Interviewer: The target is Minor tail protein: MENTEETLFLVGDEVEVVWSDSMRIEWIGFRATVMPWPEGEEQYEDGLLQNWLKPAYNRPDGFGMSEFMWPTKNLIKVG

The starting antibody Fv, numbered sequentially along each chain, is: VH: QVQLLESGAVLARPGTSVKISCKASGFRIFFYPIHWVKQRPGQGLEWIGGNLASDDKTMYDPKFQGRVTITADTSTSTVFMELSSLRSEDTAVYYCARRDMSSFDYWGQGTLVTVSS VL: DIQMTQSPSSLSASVGDRVTITCKASQDISNVLSWYQQKPEKAPKSLIYYANHLADGVPSRFSGSGSGTDYTLTISSLQPEDFATYYCLQLYGSPYTFGGGTKVEIK

A model of the two together, with the target as the first chain:
Amino acid sequence: MENTEETLFLVGDEVEVVWSDSMRIEWIGFRATVMPWPEGEEQYEDGLLQNWLKPAYNRPDGFGMSEFMWPTKNLIKVG
Amino acid sequence: QVQLLESGAVLARPGTSVKISCKASGFRIFFYPIHWVKQRPGQGLEWIGGNLASDDKTMYDPKFQGRVTITADTSTSTVFMELSSLRSEDTAVYYCARRDMSSFDYWGQGTLVTVSS
Amino acid sequence: DIQMTQSPSSLSASVGDRVTITCKASQDISNVLSWYQQKPEKAPKSLIYYANHLADGVPSRFSGSGSGTDYTLTISSLQPEDFATYYCLQLYGSPYTFGGGTKVEIK
């Protein structure tokens, strides 16, 4: 199924995590910026449209708060 | 189901190189960093380095810089670690592990490398 | 480099005991700390992530606490299957570092 029924976020949008389908529940309320989806990669995981997010925190090493994948249904646009 | 499957044990001579593979299933290595961890017999865990294919970013502990090369092949879902100029202290089990933000949440079964003259 | 000082290095305890293991970081690591259990000749297993969140499938007798530089793993009632070595790991700053480990032996 094409994800024409879900809210689309634009690159640069500020979003908030409002739910987690996994053990990463500590990030509910977390703020992030929508990044360009990597070219050539499927944007669906388990039938859910995913977003590539950069955390609001600026960390030097890149692995501590790396960009991460999160489903659209568990995000809201803020700001 | 997330799984990391490492290549088989290696017996190597000092001064040679070894290349270990870590094949991922149940997730895409493009989106999750894969790290490598060393454990000498009877010793603790030591971080070697990691790779995130989406950023084409590789980081190493300085103790291994210059001898270790970590690479990824997203088309085969496989990460490799090559360790060169092998020494006796390189005898260890080498684990690959997936990073999910604050933890290594899934680990390979480990690859024993034995370096003997 | 961020150093992780884990204590004790070993302990002996009886089934049913409360066991406490600590890790102290040389600087604030903002809860980017995880705990692992390793049994002999097996890969480590994730127990706790982000200082105090239980990994999937881990029994509720395990818990994590702490913040800043001081972190604790607690086993509320030790079971025979908890004989293992436990490690903390900081993933806050490269190079990433493990604690020295705590070997838990059944008395």

Designer: Every structure and binding outcome here is a computed prediction, not a measurement.

Interviewer: What does VH R28T, in CDR-H1, do?

Designer: It is predicted to bind worse. The arginine forms salt bridges with target E41 and E45 and hydrogen-bonds to the backbone of E42. Threonine's placement is uncertain, but a short, neutral side chain probably cannot replace those links to an acidic patch.

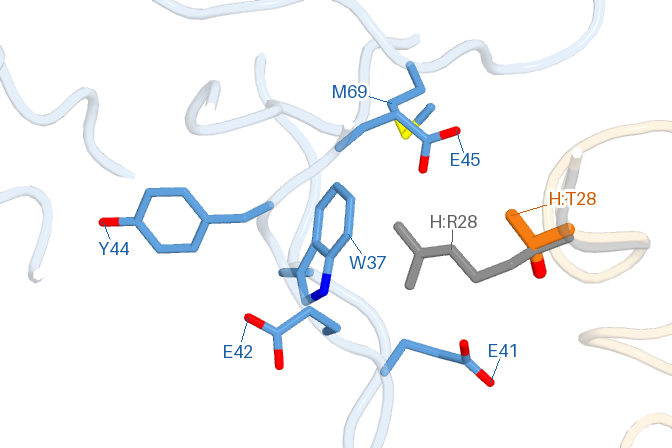
VH R28T on the earlier pose near target E41, E42 and E45, with the old side chain gray, the new one orange and target residues blue. Throughout, dashed lines are the polar contacts of just the one model drawn; the text follows the consensus of the predictions, so the two can differ.

Interviewer: And VH F31G, in the same loop?

Designer: That is expected to hurt. The phenylalanine nestles among target W37, P38, E41, W52 and M69, a largely hydrophobic cluster. The candidate has no reliable pose, though glycine presumably leaves that surface uncovered.

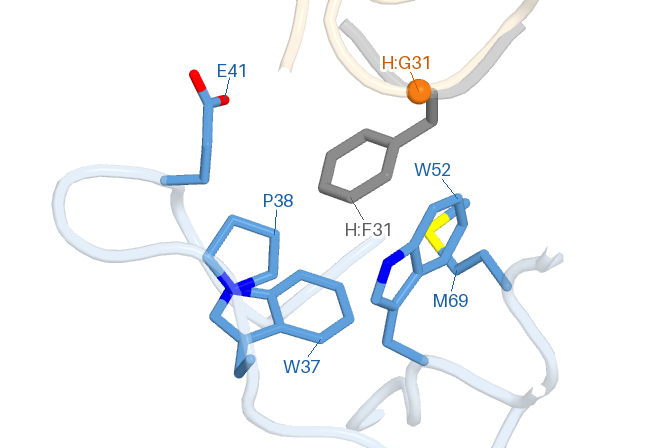
VH F31G overlaid on the earlier pose, with target W37, P38, W52 and M69.

Interviewer: How does VH S54R fare in CDR-H2?

Designer: It underperforms in silico. The serine only grazes target W52, and the arginine cannot be placed with confidence. A long, charged side chain may suit that aromatic neighbor poorly, but the contacts don't settle it.

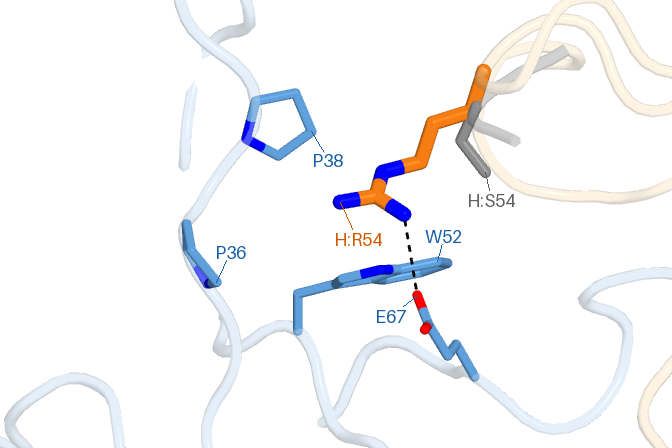
VH S54R with target P36, P38, W52 and E67.

Interviewer: What about the framework mutation VL Y49D?

Designer: Predicted binding is about the same. The tyrosine hydrogen-bonds to the backbone of target M23 and R24 and rests against both, as well as E26. Aspartate's position is unresolved, but the result suggests those contacts are not essential.

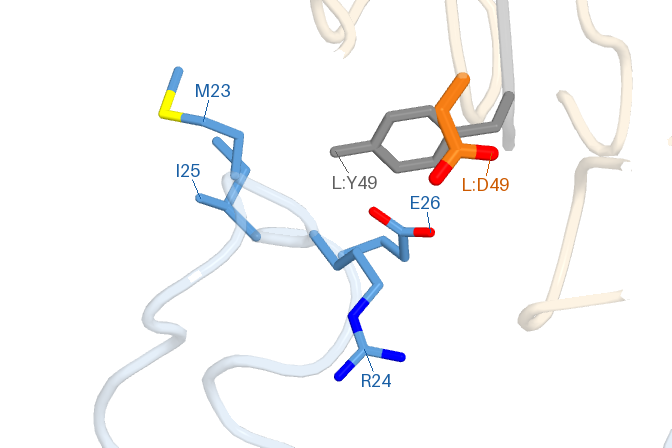
VL Y49D with target M23, R24, I25 and E26.

Interviewer: Suppose we make VH S54H.

Designer: Little change in affinity is expected. There is no dependable picture of what replaces serine's light touch on target W52. Still, histidine is tolerated where arginine is not, so being larger than serine is apparently no obstacle in itself.

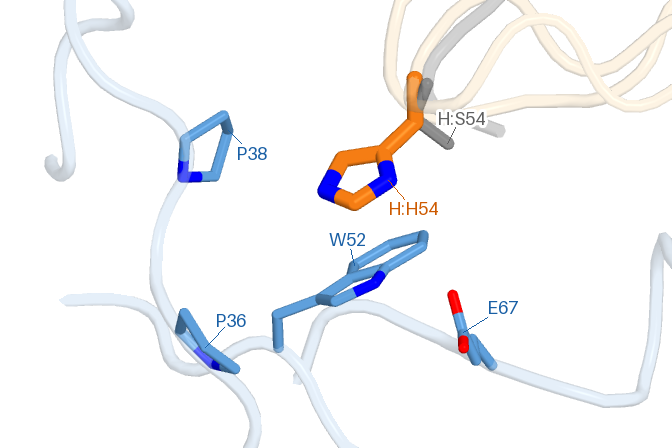
VH S54H with target P36, P38, W52 and E67.

Interviewer: What happens with VH R28K?

Designer: It is expected to reduce affinity. Lysine keeps the charge, but its single amine may not span target E41, E45 and the E42 backbone as arginine's broad guanidinium does. That inference fits threonine too, though neither candidate has a trustworthy pose.

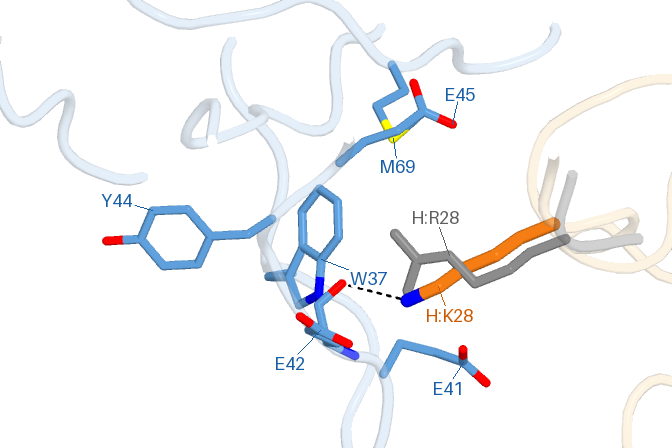
VH R28K with target E41, E42, Y44 and E45.

Interviewer: In CDR-H3, what does VH M101Y do?

Designer: It performs much like the working design in silico. The methionine lies against target W27. Where the tyrosine settles is unclear, and exchanging one bulky side chain for another brings no evident benefit.

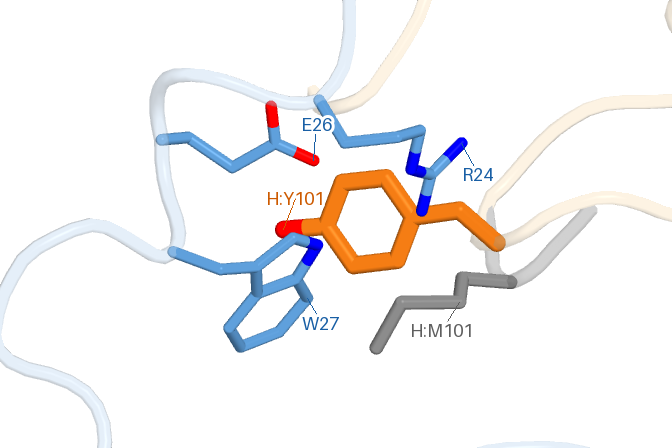
VH M101Y overlaid on the earlier pose, with target R24, E26 and W27.

Interviewer: And VH R99Y, nearby?

Designer: It is expected neither to help nor to hurt. The arginine leans on target F63 and hydrogen-bonds to its backbone, whereas the tyrosine sits against G64. The new packing may offset what is lost.

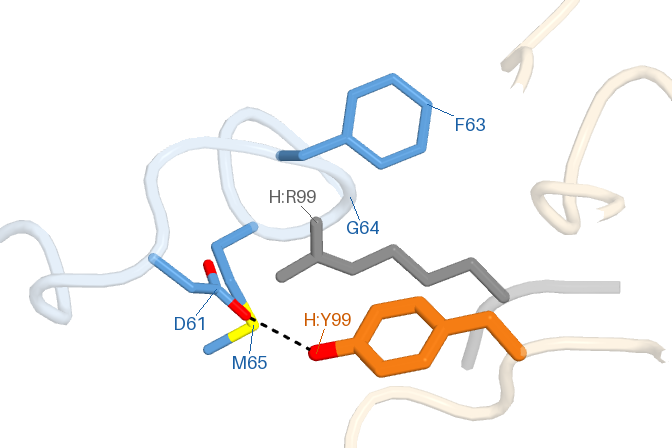
VH R99Y with target D61, F63, G64 and M65.

Interviewer: Back in CDR-H1, how about VH F30I?

Designer: This mutation is predicted to destabilize the complex. The phenylalanine covers target P38 and E41, and aromatic faces pair well with proline rings. Branched isoleucine may offer a poorer fit, although its geometry is uncertain.

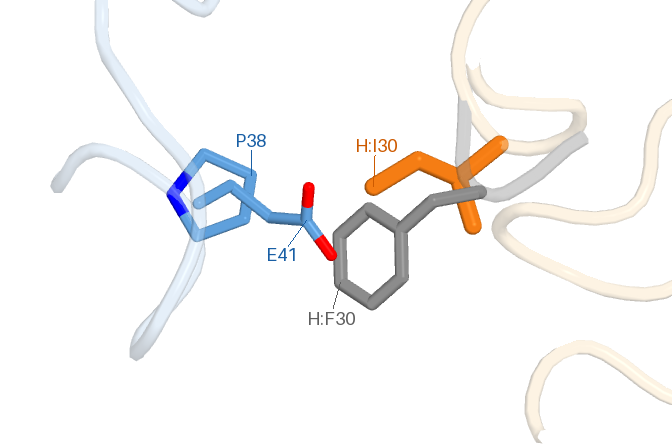
VH F30I with target P38 and E41.

Interviewer: What comes of VH R99K?

Designer: The candidate is predicted to bind worse, and no firm pose shows what becomes of arginine's contacts with target F63. Since tyrosine is tolerated, a flat group that can pack against this loop may matter more than positive charge.

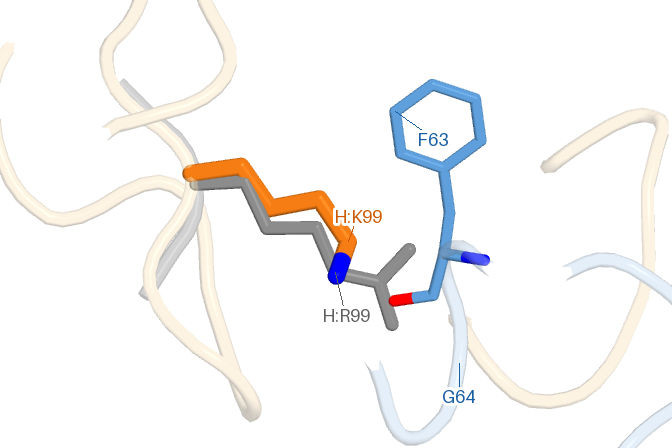
VH R99K overlaid on the earlier pose, with target F63 and G64.

Interviewer: What is the effect of VH N51V in CDR-H2?

Designer: It is expected to hurt. The asparagine only brushes target F63, and valine's placement is unreliable, so the contacts don't explain the loss. Asparagine might support the shape of its own loop. The working design is still the starting one.

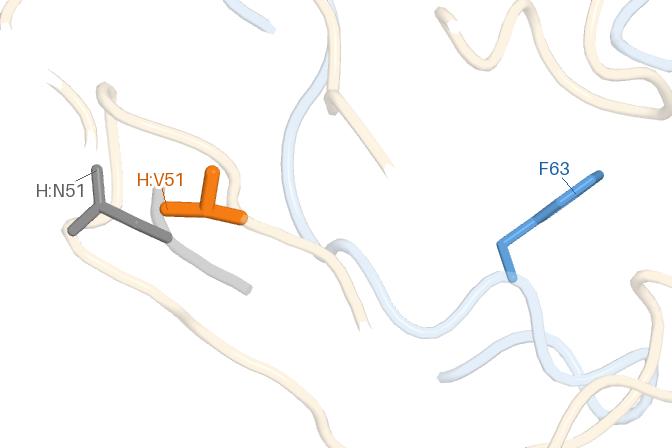
VH N51V with target F63.

Interviewer: How does VH M101G compare?

Designer: It is predicted to bind far better and becomes the working design. Methionine's packing on target W27 disappears, and glycine just skims M23, R24 and E26. Elsewhere, VH D55 gains a hydrogen bond to the target S66 backbone, and VL Y50 reaches target I25. VL Y49 loses its backbone hydrogen bonds to target M23 and R24 and its packing on R24. Removing bulk or adding flexibility may let the antibody settle differently, which tyrosine at VH 101 presumably cannot allow.

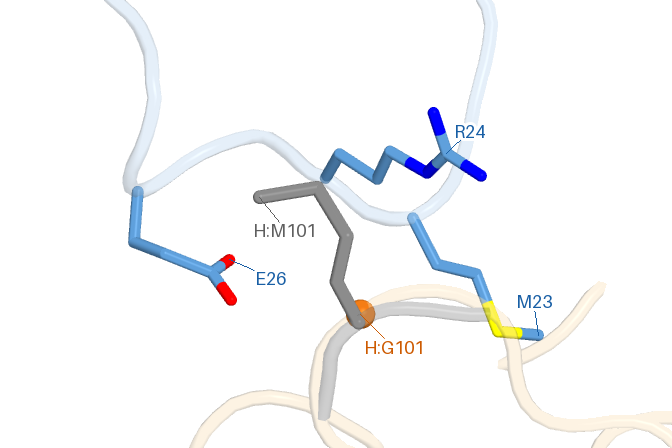
VH M101G, with the earlier binder overlaid on the new pose near target M23, R24 and E26.

Interviewer: On that background, what does VH K57W do in CDR-H2?

Designer: Predicted affinity hardly moves, so lysine stays. It makes only glancing contact with target G64, while tryptophan packs against F63. VH F30 gains target W52, VH Y32 hydrogen-bonds to E45, and VH D55 trades its S66 backbone bond for packing. VH L52 loses target M65, and VL Y92 loses P60. These gains and losses may cancel.

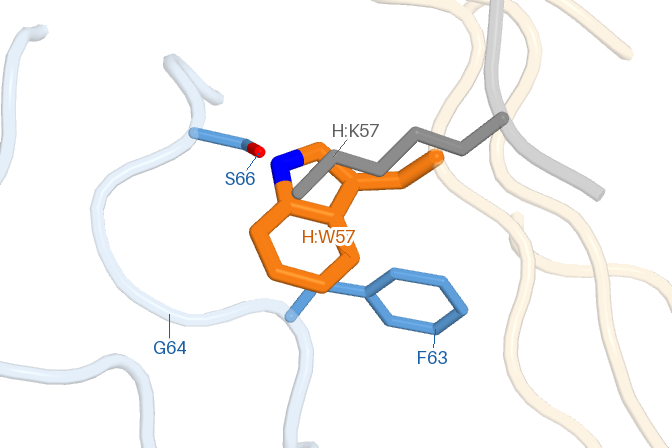
VH K57W with target F63, G64 and S66.

Interviewer: And VL L91V, in CDR-L3?

Designer: It comes out level in silico and is not kept. Leucine and valine both have marginal contact with target D61, so this position probably contributes little directly. VL Y96 gains packing on target F63, to no clear advantage.

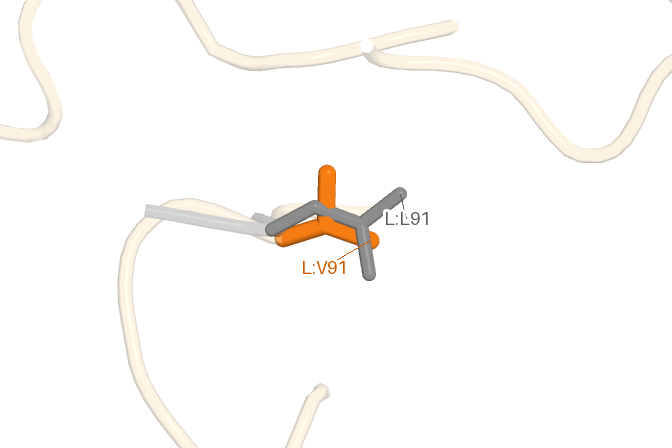
VL L91V, with no target residue close enough to be drawn.

Interviewer: What about VL Y96F, in the same loop?

Designer: It is expected to enhance affinity greatly, and it is carried forward. The tyrosine hydrogen-bonds to target D61 in the starting design, but in the working design it merely grazes D61, G62 and F63. Phenylalanine stays in light contact with D61. Dropping a hydroxyl that has lost its target partner may lower the cost of burying the ring. The shifts elsewhere match those seen with VH K57W, including VH F30 reaching target W52 and VH Y32 bonding to E45, so they cannot alone explain the gain.

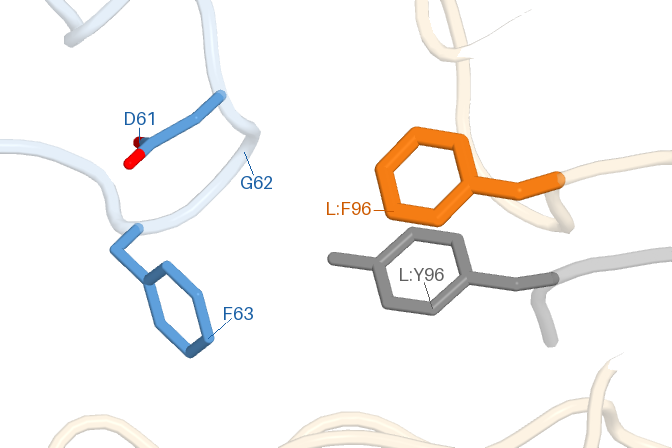
VL Y96F with target D61, G62 and F63.

Interviewer: Which design is best overall?

Designer: VH M101G + VL Y96F, which has a confidently modelled interface and is predicted to bind far better than the start: VH: QVQLLESGAVLARPGTSVKISCKASGFRIFFYPIHWVKQRPGQGLEWIGGNLASDDKTMYDPKFQGRVTITADTSTSTVFMELSSLRSEDTAVYYCARRDGSSFDYWGQGTLVTVSS VL: DIQMTQSPSSLSASVGDRVTITCKASQDISNVLSWYQQKPEKAPKSLIYYANHLADGVPSRFSGSGSGTDYTLTISSLQPEDFATYYCLQLYGSPFTFGGGTKVEIK

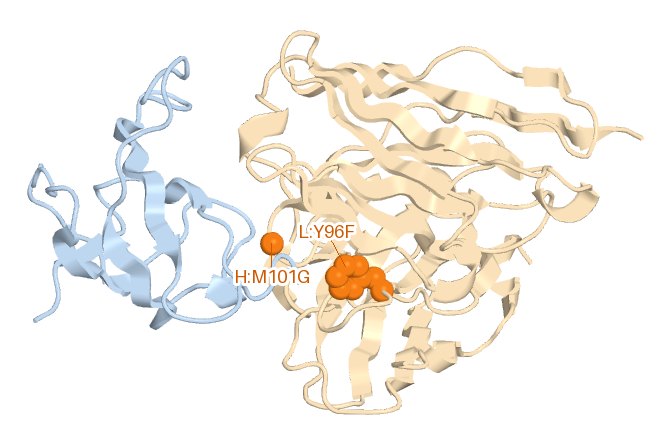
The whole final complex, with the target pale blue, the binder pale orange and the mutated positions as orange spheres.

Interviewer: So what does this target want from a binder?

Designer: The predictions favor arginine at VH 28 for the target's acidic E41 and E45, with VH Y32 also bonding to E45. They favor aromatic rings at VH 30 and 31, over the target patch formed by W37, P38, W52 and M69.

In the final model, VH P33, L52, K57 and M59 surround target F63, while VH R99 bonds to the backbone of target D61. VH D100 forms a salt bridge with target R24, and VL Y49 and Y50 cover target M23, I25 and E26. Several of these positions are never varied, so their preferences remain open.

The large predicted gains come from trimming side chains, to glycine at VH 101 and then phenylalanine at VL 96. The predictions argue against threonine or lysine at VH 28, isoleucine at VH 30, glycine at VH 31, valine at VH 51, arginine at VH 54 and lysine at VH 99.